Editing an antibody Fv against VacJ

The target was VacJ from Motiliproteus.

Target sequence: MKLINRTAVSVLPKQPYVDWVNQLDSSLTGLDRPMTLLDQLKEGRIYLLAERERVEEVQVLLEDGWMNIFKNELGAWDEFEDDWPKPLTRELFDCWFEVAAQVLVFDLHSEPLMVAELDDC

Starting heavy and light chains, each numbered sequentially: VH: DVQLVESGGGLVQPGGSRKLSCSASGFFFSVYEMHWVRQAPEKGLEWVAYISHTSVFIYYADTVKGRFTISRDDPKNTLFLQMTSLRSEDTAMYYCVRGSIYIHGPAFAFWGQGTTLTVSS VL: DIVMTQATSSVPVTPGESVSISCRSSKSLLKKSLIKRVYWFLQRPGQSPQLLIYRVSERFSGVPDRFSGSGSGTAFTLTISRLEAEDVGVYYCMQSNRFSATFGAGTKLELK

Backbone model:
Amino acid sequence: MKLINRTAVSVLPKQPYVDWVNQLDSSLTGLDRPMTLLDQLKEGRIYLLAERERVEEVQVLLEDGWMNIFKNELGAWDEFEDDWPKPLTRELFDCWFEVAAQVLVFDLHSEPLMVAELDDC
Amino acid sequence: DVQLVESGGGLVQPGGSRKLSCSASGFFFSVYEMHWVRQAPEKGLEWVAYISHTSVFIYYADTVKGRFTISRDDPKNTLFLQMTSLRSEDTAMYYCVRGSIYIHGPAFAFWGQGTTLTVSS
Amino acid sequence: DIVMTQATSSVPVTPGESVSISCRSSKSLLKKSLIKRVYWFLQRPGQSPQLLIYRVSERFSGVPDRFSGSGSGTAFTLTISRLEAEDVGVYYCMQSNRFSATFGAGTKLELK
Repeated sequence: MKLINRTAVSVLPKQPYVDWVNQLDSSLTGLDRPMTLLDQLKEGRIYLLAERERVEEVQVLLEDGWMNIFKNELGAWDEFEDDWPKPLTRELFDCWFEVAAQVLVFDLHSEPLMVAELDDC
Repeated sequence: DVQLVESGGGLVQPGGSRKLSCSASGFFFSVYEMHWVRQAPEKGLEWVAYISHTSVFIYYADTVKGRFTISRDDPKNTLFLQMTSLRSEDTAMYYCVRGSIYIHGPAFAFWGQGTTLTVSS
Repeated sequence: DIVMTQATSSVPVTPGESVSISCRSSKSLLKKSLIKRVYWFLQRPGQSPQLLIYRVSERFSGVPDRFSGSGSGTAFTLTISRLEAEDVGVYYCMQSNRFSATFGAGTKLELK
């Protein structure tokens, strides 16, 4: 068992995010039916932030990270920002996403973690 | 190195069934979207199917919808295409193609060598 | 669905020349996102397709700078400057949405 020196932040979409995706041009998204909240919750994302000893310290990290998270989530469906809400505010982010943070991240797998650099699309 | 190796092609009679496999290595298969693309002899490329990393989103070309099923076995790093009710028009080289990770890409940058399916009496 | 049309099926070429290959979409790509989801591939004889250009004009890693892409609206162009003999093969344009893709019919470059 290994400990990872990061804070894990789970970002779960709420209905307003799903509603926004369903309003996008279907020739852009490729959706042939309305996306559901359940569809999105099955493909959740975790963002790793700097390590912290206490969960309450995560709010400081989120002040530096929420914009990047929001942009990544919006870019998944509208990468060129044609229909993003404007302005992007912390209040809007909190309305569209449920965020949960954990400061203890254990790796139960026996093999070392692997890391890859991502190229933007 | 990224590698995609297709197998399972060969000669099949009209109305028959065949399952293609694609063995992946050199990358984190379970987080990538995947595609099948085919090419009939001396013809152009045709996109066939898409599967998201969790299999929540699955899409097919109209020409194969209802007859083909894309699936994945992430622990085995394997992509599948189950084909039924095969027609002579399905005769083609079938390529396994790596998609993107969420919005990060580019998709369609890595292709296998293909496996040939021939549907003939 | 969007249809990608490559009106020219074959172009005779000579090494050293500059060549342009055209592709048109059946749907007006007025939004930024649609205009940027255009790809170009080269398929050499006996080989799998290889990505050259994505996002209309971005060269994929390792692709020589003699390959360039441009376009807007419904019209897209791949340009090869100082063509080399190994650049012969079939060139495909492609457009994608989030899940699916549509290819042009291909344009073959052949040595004269």

All structures and binding outcomes described here were computed predictions, not measurements.

1. The first variant carried heavy Tyr59Phe, in CDR-H2. The tyrosine had rested against target Leu31 and Asp32 and hydrogen-bonded to Asp32. Predicted binding after the edit was essentially unchanged, so the starting design remained the parent sequence. Phenylalanine kept the packing but, lacking a hydroxyl, lost the hydrogen bond, which suggested that this bond contributed little.

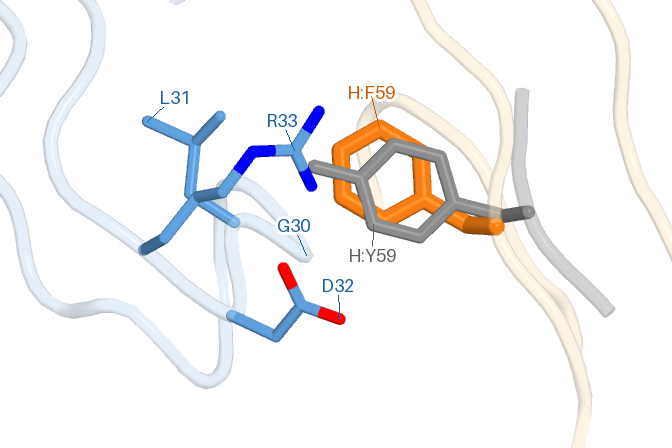
Heavy Tyr59Phe, with the old side chain in gray, the new one in orange, and target Gly30, Leu31, Asp32 and Arg33 in blue. Each close-up shows one of several predicted models, with close polar atoms joined by dashes; some don't hold up in repeat predictions, and the text doesn't count them.

2. Heavy Ile103Gly removed a CDR-H3 side chain that had lain against target Gly75 and Ala76. The variant was expected to bind more strongly than the parent sequence, and it became the new parent. Glycine made no lasting contact, while heavy Tyr59 stopped packing against target Asp32 and heavy Tyr102 against target Asn72. These losses did not explain the gain. Perhaps glycine's small size and backbone freedom let the loop sit with less strain.

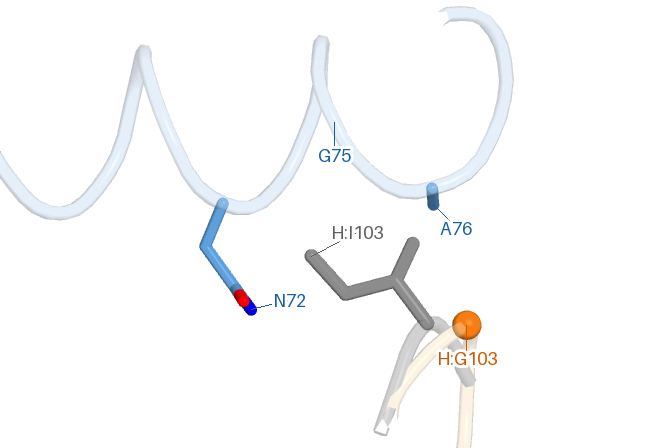
Heavy Ile103Gly beside target Asn72, Gly75 and Ala76.

3. Light Asn97Trp changed a CDR-L3 residue that had fitted against target Leu28, Thr29 and Gly30. Relative to the parent sequence, the edit lowered predicted affinity and was dropped. Tryptophan touched target Ser27 and Leu28 instead, and the salt bridge from light Arg37 to target Glu79 disappeared. The indole was probably too bulky for the space asparagine had occupied.

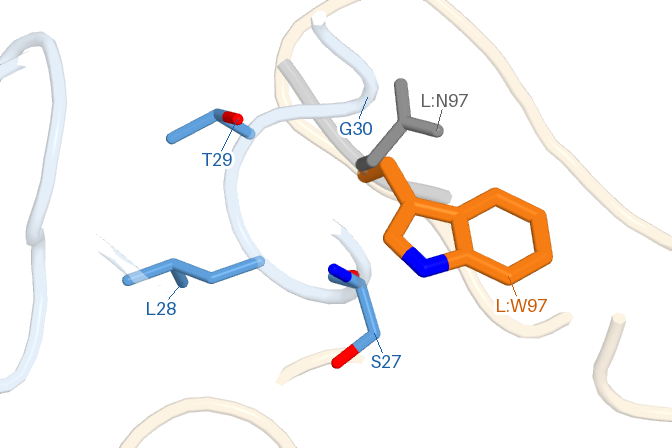
Light Asn97Trp with target Ser27, Leu28, Thr29 and Gly30.

4. This variant combined heavy Gly105Asn, at a CDR-H3 position that had grazed target Cys121, with light Asn97Leu, at the residue lying along target Leu28 to Gly30. In the model, the pair appeared to weaken binding, and neither edit was kept. Heavy Asn105 packed against target Asp119 and hydrogen-bonded to its backbone, while light Leu97 touched only target Ser27. Light Arg37 again lost its salt bridge, and light Phe99 left target Gly30. The resemblance to variant 3 hinted that light position 97 preferred a small polar residue, although the edits were not separated.

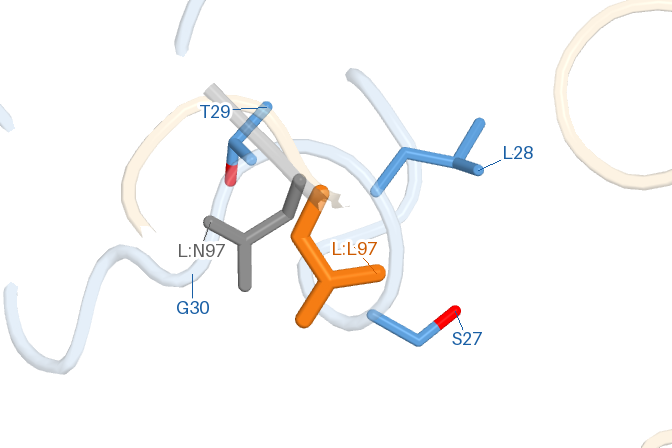
Light Asn97Leu alongside target Ser27 through Gly30.

5. Light Arg98His altered the next CDR-L3 position. Arginine had packed against target Thr29 and Trp77, hydrogen-bonded to the backbone of Ala76, and paired its own backbone with that of Leu28. Predicted binding after the edit was greatly reduced, and the parent sequence stood. Histidine packed against and hydrogen-bonded to target Ser27, while light Asn97 lost its hold on target Leu28 to Gly30. The shorter, mostly neutral side chain apparently could not reach as arginine had, and the loop seemed to slip.

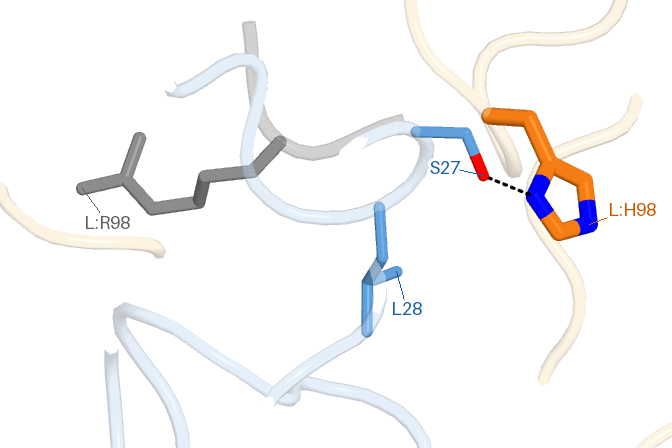
Light Arg98His near target Ser27 and Leu28, with the earlier binder superimposed on the new pose.

6. Heavy Phe28Met, in CDR-H1, came together with light Lys36Val, in CDR-L1. The phenylalanine had touched target Met114, and the lysine had lain against target Phe80. The variant was expected to bind far more weakly than the parent sequence and was discarded. It could not be placed reliably on the target, so there were no new contacts to interpret, and either edit or both could have been responsible.

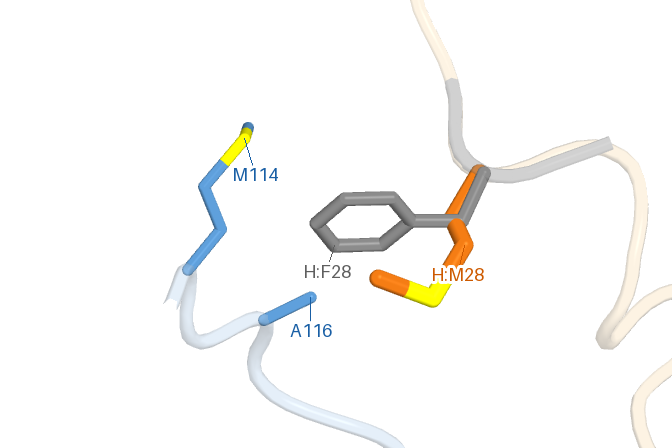
Heavy Phe28Met near target Met114 and Ala116, with the variant superimposed on the earlier design's pose.

7. Light Lys31His and light Lys36Met both changed CDR-L1, where Lys31 had formed a salt bridge with target Asp83 and Lys36 had met target Phe80. With the parent sequence as the baseline, the pair sharply lowered predicted affinity and was not kept. Again the model found no dependable binding arrangement. Removing positive charge beside an acidic stretch of the target was a plausible cause, but this variant alone could not distinguish the edits.

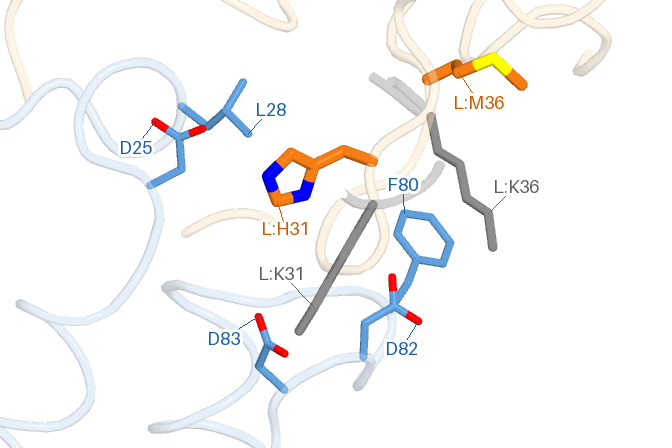
Light Lys31His and Lys36Met with target Asp25, Leu28, Phe80, Asp82 and Asp83.

8. Light Lys31His was then made alone, replacing the lysine paired with target Asp83. In the model, binding appeared no better or worse, and the parent sequence was retained. Histidine hydrogen-bonded to target Asp83 and packed against it, Asp25 and Leu28, while light Lys36 gained a salt bridge to target Asp82. The large loss in variant 7 therefore probably came from light Lys36Met, either by itself or because both lysines were gone.

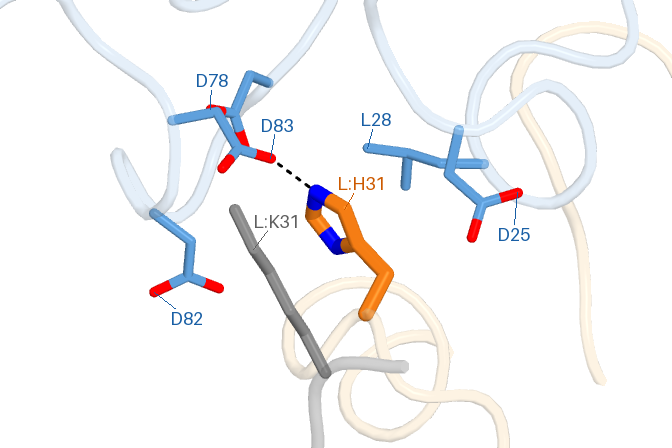
Light Lys31His among target Asp25, Leu28, Asp78, Asp82 and Asp83.

9. Light Lys36Arg exchanged the lysine against target Phe80 for another basic residue. The variant was expected to bind on par with the parent sequence and was not adopted. Arginine preserved the packing and added a salt bridge to target Asp82, without evident benefit. Together with the valine and methionine variants, this suggested that a long, positive side chain suited the position, offering a hydrocarbon stem to the ring and a charge to the nearby acids.

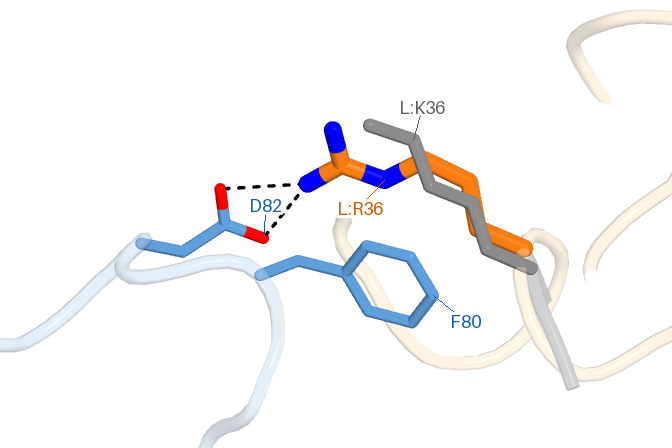
Light Lys36Arg beside target Phe80 and Asp82.

10. Heavy Tyr102Gln replaced a CDR-H3 tyrosine that had hydrogen-bonded to target Arg45 and Glu73 and packed against them and Ala76. The edit kept predicted affinity near that of the parent sequence, which stayed in place. Glutamine retained only hydrogen bonding to target Arg45, and heavy Tyr59 regained its packing against target Asp32. Despite the ring's extensive contacts, a polar side chain of moderate length seemed an adequate substitute.

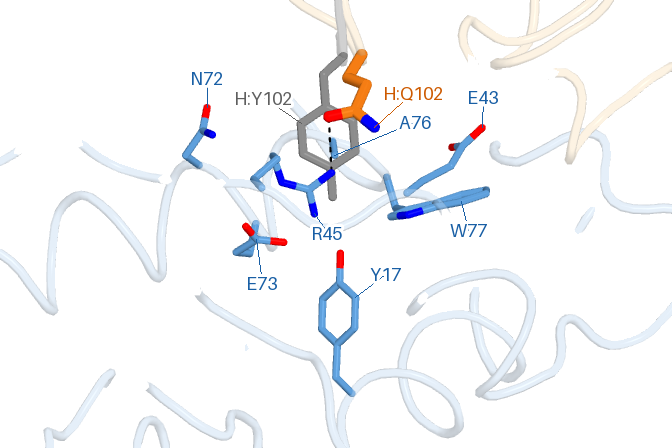
Heavy Tyr102Gln with target residues including Arg45, Asn72, Glu73 and Ala76.

11. Light Phe99Ser removed a CDR-L3 ring that had nestled among target Thr29, Gly30, Leu31 and Trp77. Computed binding after the edit was reduced, so phenylalanine stayed. Serine only brushed target Thr29 and Gly30, and light Arg37 lost its salt bridge to target Glu79. Some packing appeared elsewhere, but it presumably could not replace the hydrophobic contact with target Leu31 and Trp77.

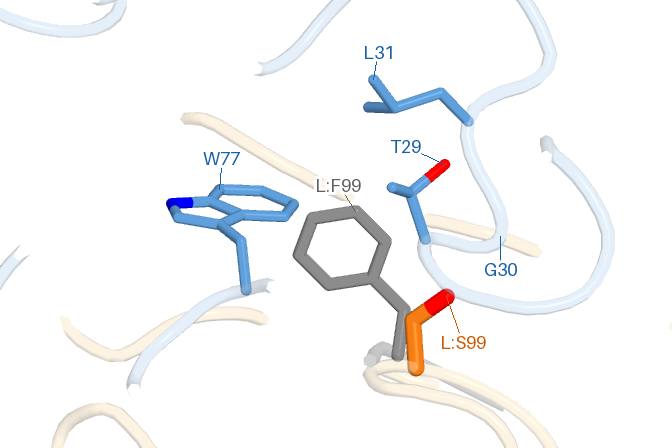
Light Phe99Ser with target Thr29, Gly30, Leu31 and Trp77.

12. Heavy Pro106Ile changed a CDR-H3 residue that had made no consistent contact with the target. The variant was expected to bind about as well as the parent sequence and was not carried forward. Isoleucine merely grazed target Cys121, so the position probably lay too far toward the edge of the interface for this exchange to matter.

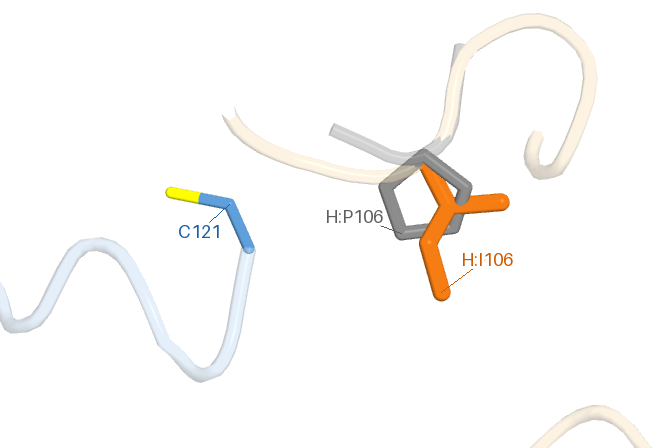
Heavy Pro106Ile near target Cys121.

13. Heavy Ser52Tyr enlarged a CDR-H2 residue that had hydrogen-bonded to target Glu43. Against the parent sequence, the edit lowered modelled affinity and was rejected. Tyrosine also hydrogen-bonded to the glutamate and packed against it, but heavy Thr54 and Val56 lost their own contacts with it. The large ring seemed to gain its place by crowding out its neighbours.

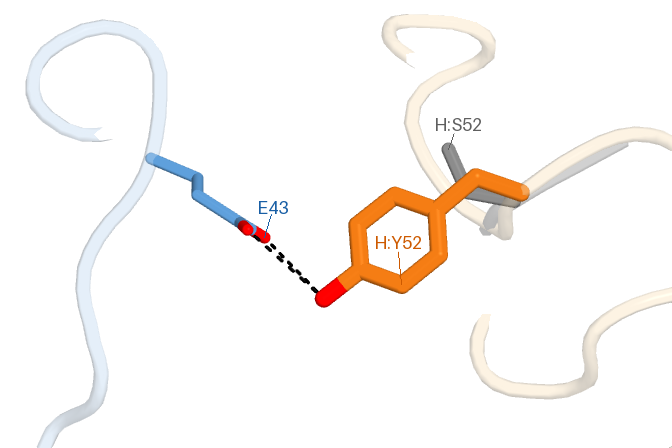
Heavy Ser52Tyr beside target Glu43.

14. Heavy Glu33Asp, in CDR-H1, was paired with heavy His104Arg, in CDR-H3. The glutamate had lacked a stable target contact, whereas the histidine had hydrogen-bonded to target Asn72 and Asp119 and touched Leu118. In the model, the pair appeared to improve binding, and both edits entered the parent sequence. Heavy Asp33 likewise made no lasting contact. Heavy Arg104 hydrogen-bonded to the side chain and backbone of target Asn72 and lay against Gly75 and Glu79. Heavy Val56, Phe57 and Tyr59 gained contacts with target Asp39, Trp77 and Asp32, respectively, although light Arg37 lost its salt bridge. Arginine's reach and charge plausibly suited this acidic region, but neither edit was tested alone.

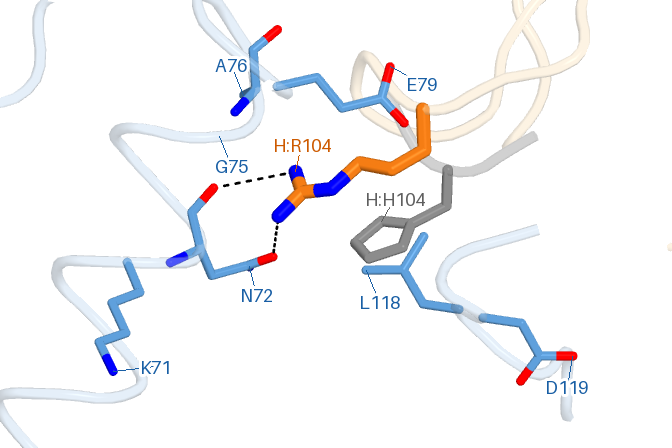
Heavy His104Arg with target residues including Asn72, Gly75, Glu79, Leu118 and Asp119.

15. Heavy Ser100Pro and heavy Tyr102Gly were made together in CDR-H3. The serine had not consistently touched the target, while the tyrosine had engaged target Arg45, Asn72, Glu73 and Ala76. Predicted binding fell relative to the updated parent sequence, and both edits were dropped. Proline found no lasting partner, and glycine offered only backbone hydrogen bonding to target Arg45. Light Lys27 and Lys32 also lost contacts with target Asp25 and Phe80, respectively. Lost packing, a loop constrained by proline, or both might have caused the decline.

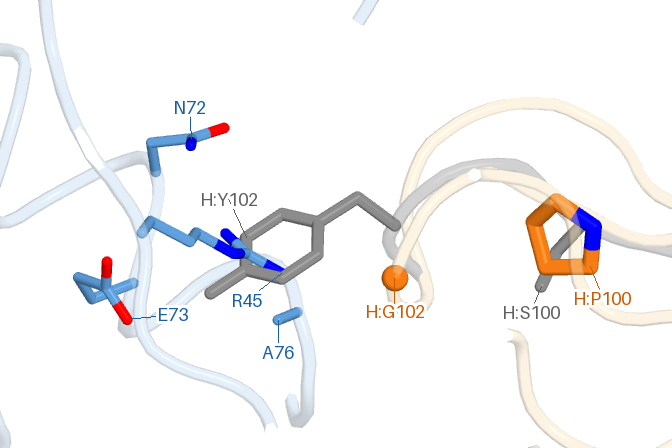
Heavy Ser100Pro and Tyr102Gly with target Arg45, Asn72, Glu73 and Ala76.

16. Heavy Tyr102Gly alone removed the same tyrosine from among target Arg45, Asn72, Glu73 and Ala76. The variant was expected to bind more weakly than the parent sequence and was set aside. Glycine again reached only target Arg45, through its backbone, and salt bridges gained by light Arg37 and Arg98 did not compensate. Proline was thus unnecessary for a loss. Since glutamine had been tolerated in the earlier parent sequence, the position seemed to need a substantial side chain, though not necessarily an aromatic one.

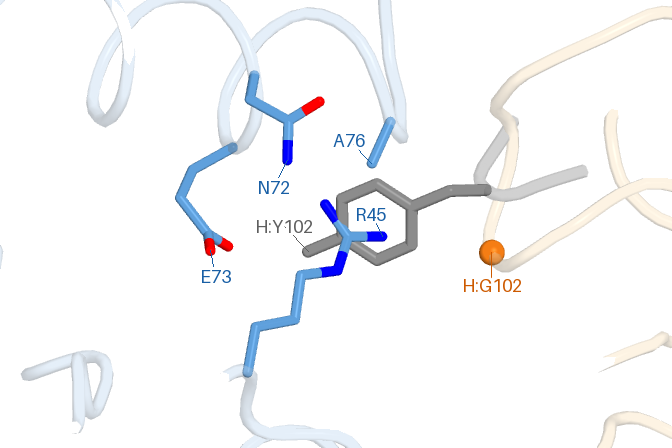
Heavy Tyr102Gly beside target Arg45, Asn72, Glu73 and Ala76.

17. Light Arg98Trp replaced the arginine that had spanned from target Leu28 and Thr29 to Ala76 and Trp77. Compared with the parent sequence, the edit greatly lowered predicted affinity and was not kept. Tryptophan preserved the backbone bond to target Leu28, packed against Thr29, Ala76 and Trp77, and hydrogen-bonded to the backbone of Trp77 instead of Ala76. These local contacts hardly explained so large a loss, although heavy Phe57 and light Lys27 and Lys32 also lost interactions. Because histidine had fared badly too, arginine's charge and flexible reach were probably important.

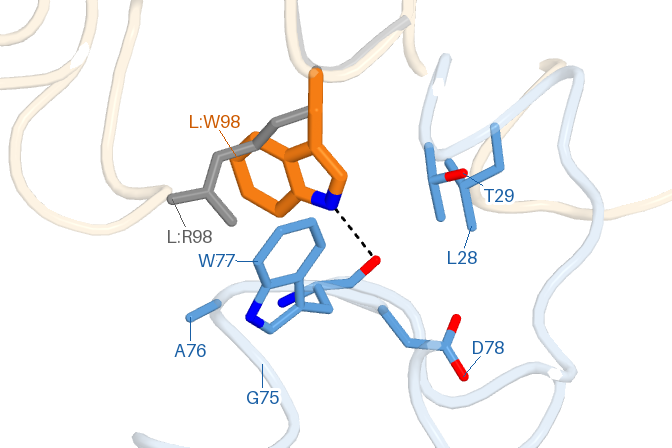
Light Arg98Trp with target Leu28, Thr29 and Gly75 through Asp78.

The best design overall was variant 14, which carried heavy Glu33Asp, Ile103Gly and His104Arg with an unchanged light chain. It was predicted to bind far better than the starting design, and its interface was modelled with confidence.

Final sequence: VH: DVQLVESGGGLVQPGGSRKLSCSASGFFFSVYDMHWVRQAPEKGLEWVAYISHTSVFIYYADTVKGRFTISRDDPKNTLFLQMTSLRSEDTAMYYCVRGSIYGRGPAFAFWGQGTTLTVSS VL: DIVMTQATSSVPVTPGESVSISCRSSKSLLKKSLIKRVYWFLQRPGQSPQLLIYRVSERFSGVPDRFSGSGSGTAFTLTISRLEAEDVGVYYCMQSNRFSATFGAGTKLELK

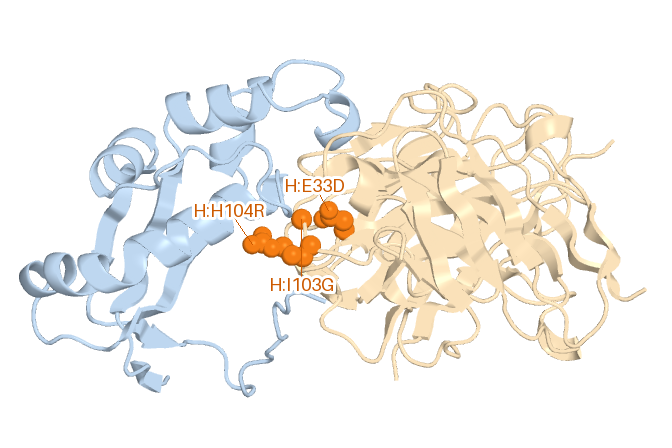
The whole final complex, with the target in pale blue, the binder in pale orange, and side chains that differ from the start as orange spheres.

On the light chain, the predictions favored a CDR-L3 fitted against target Leu28 to Leu31, Ala76 and Trp77, with a small polar asparagine at position 97, arginine at 98 and a hydrophobic ring at 99. They also appeared to favor lysine or arginine at light 36, beside target Phe80 and its acidic neighbours, while light 31 accepted lysine or histidine opposite target Asp83.

On the heavy chain, they favored a small residue at 52, leaving Thr54 and Val56 room at target Glu43, and accepted either tyrosine or phenylalanine at 59. In CDR-H3 they favored tyrosine or glutamine at 102 facing target Arg45, glycine at 103, and arginine at 104 beside target Asn72 and Glu79, the last tested only together with heavy Asp33. The predictions argued against replacing light Arg98, putting uncharged residues at light 36, adding bulk at light 97 or heavy 52, and cutting light Phe99 or heavy Tyr102 down to a very small residue.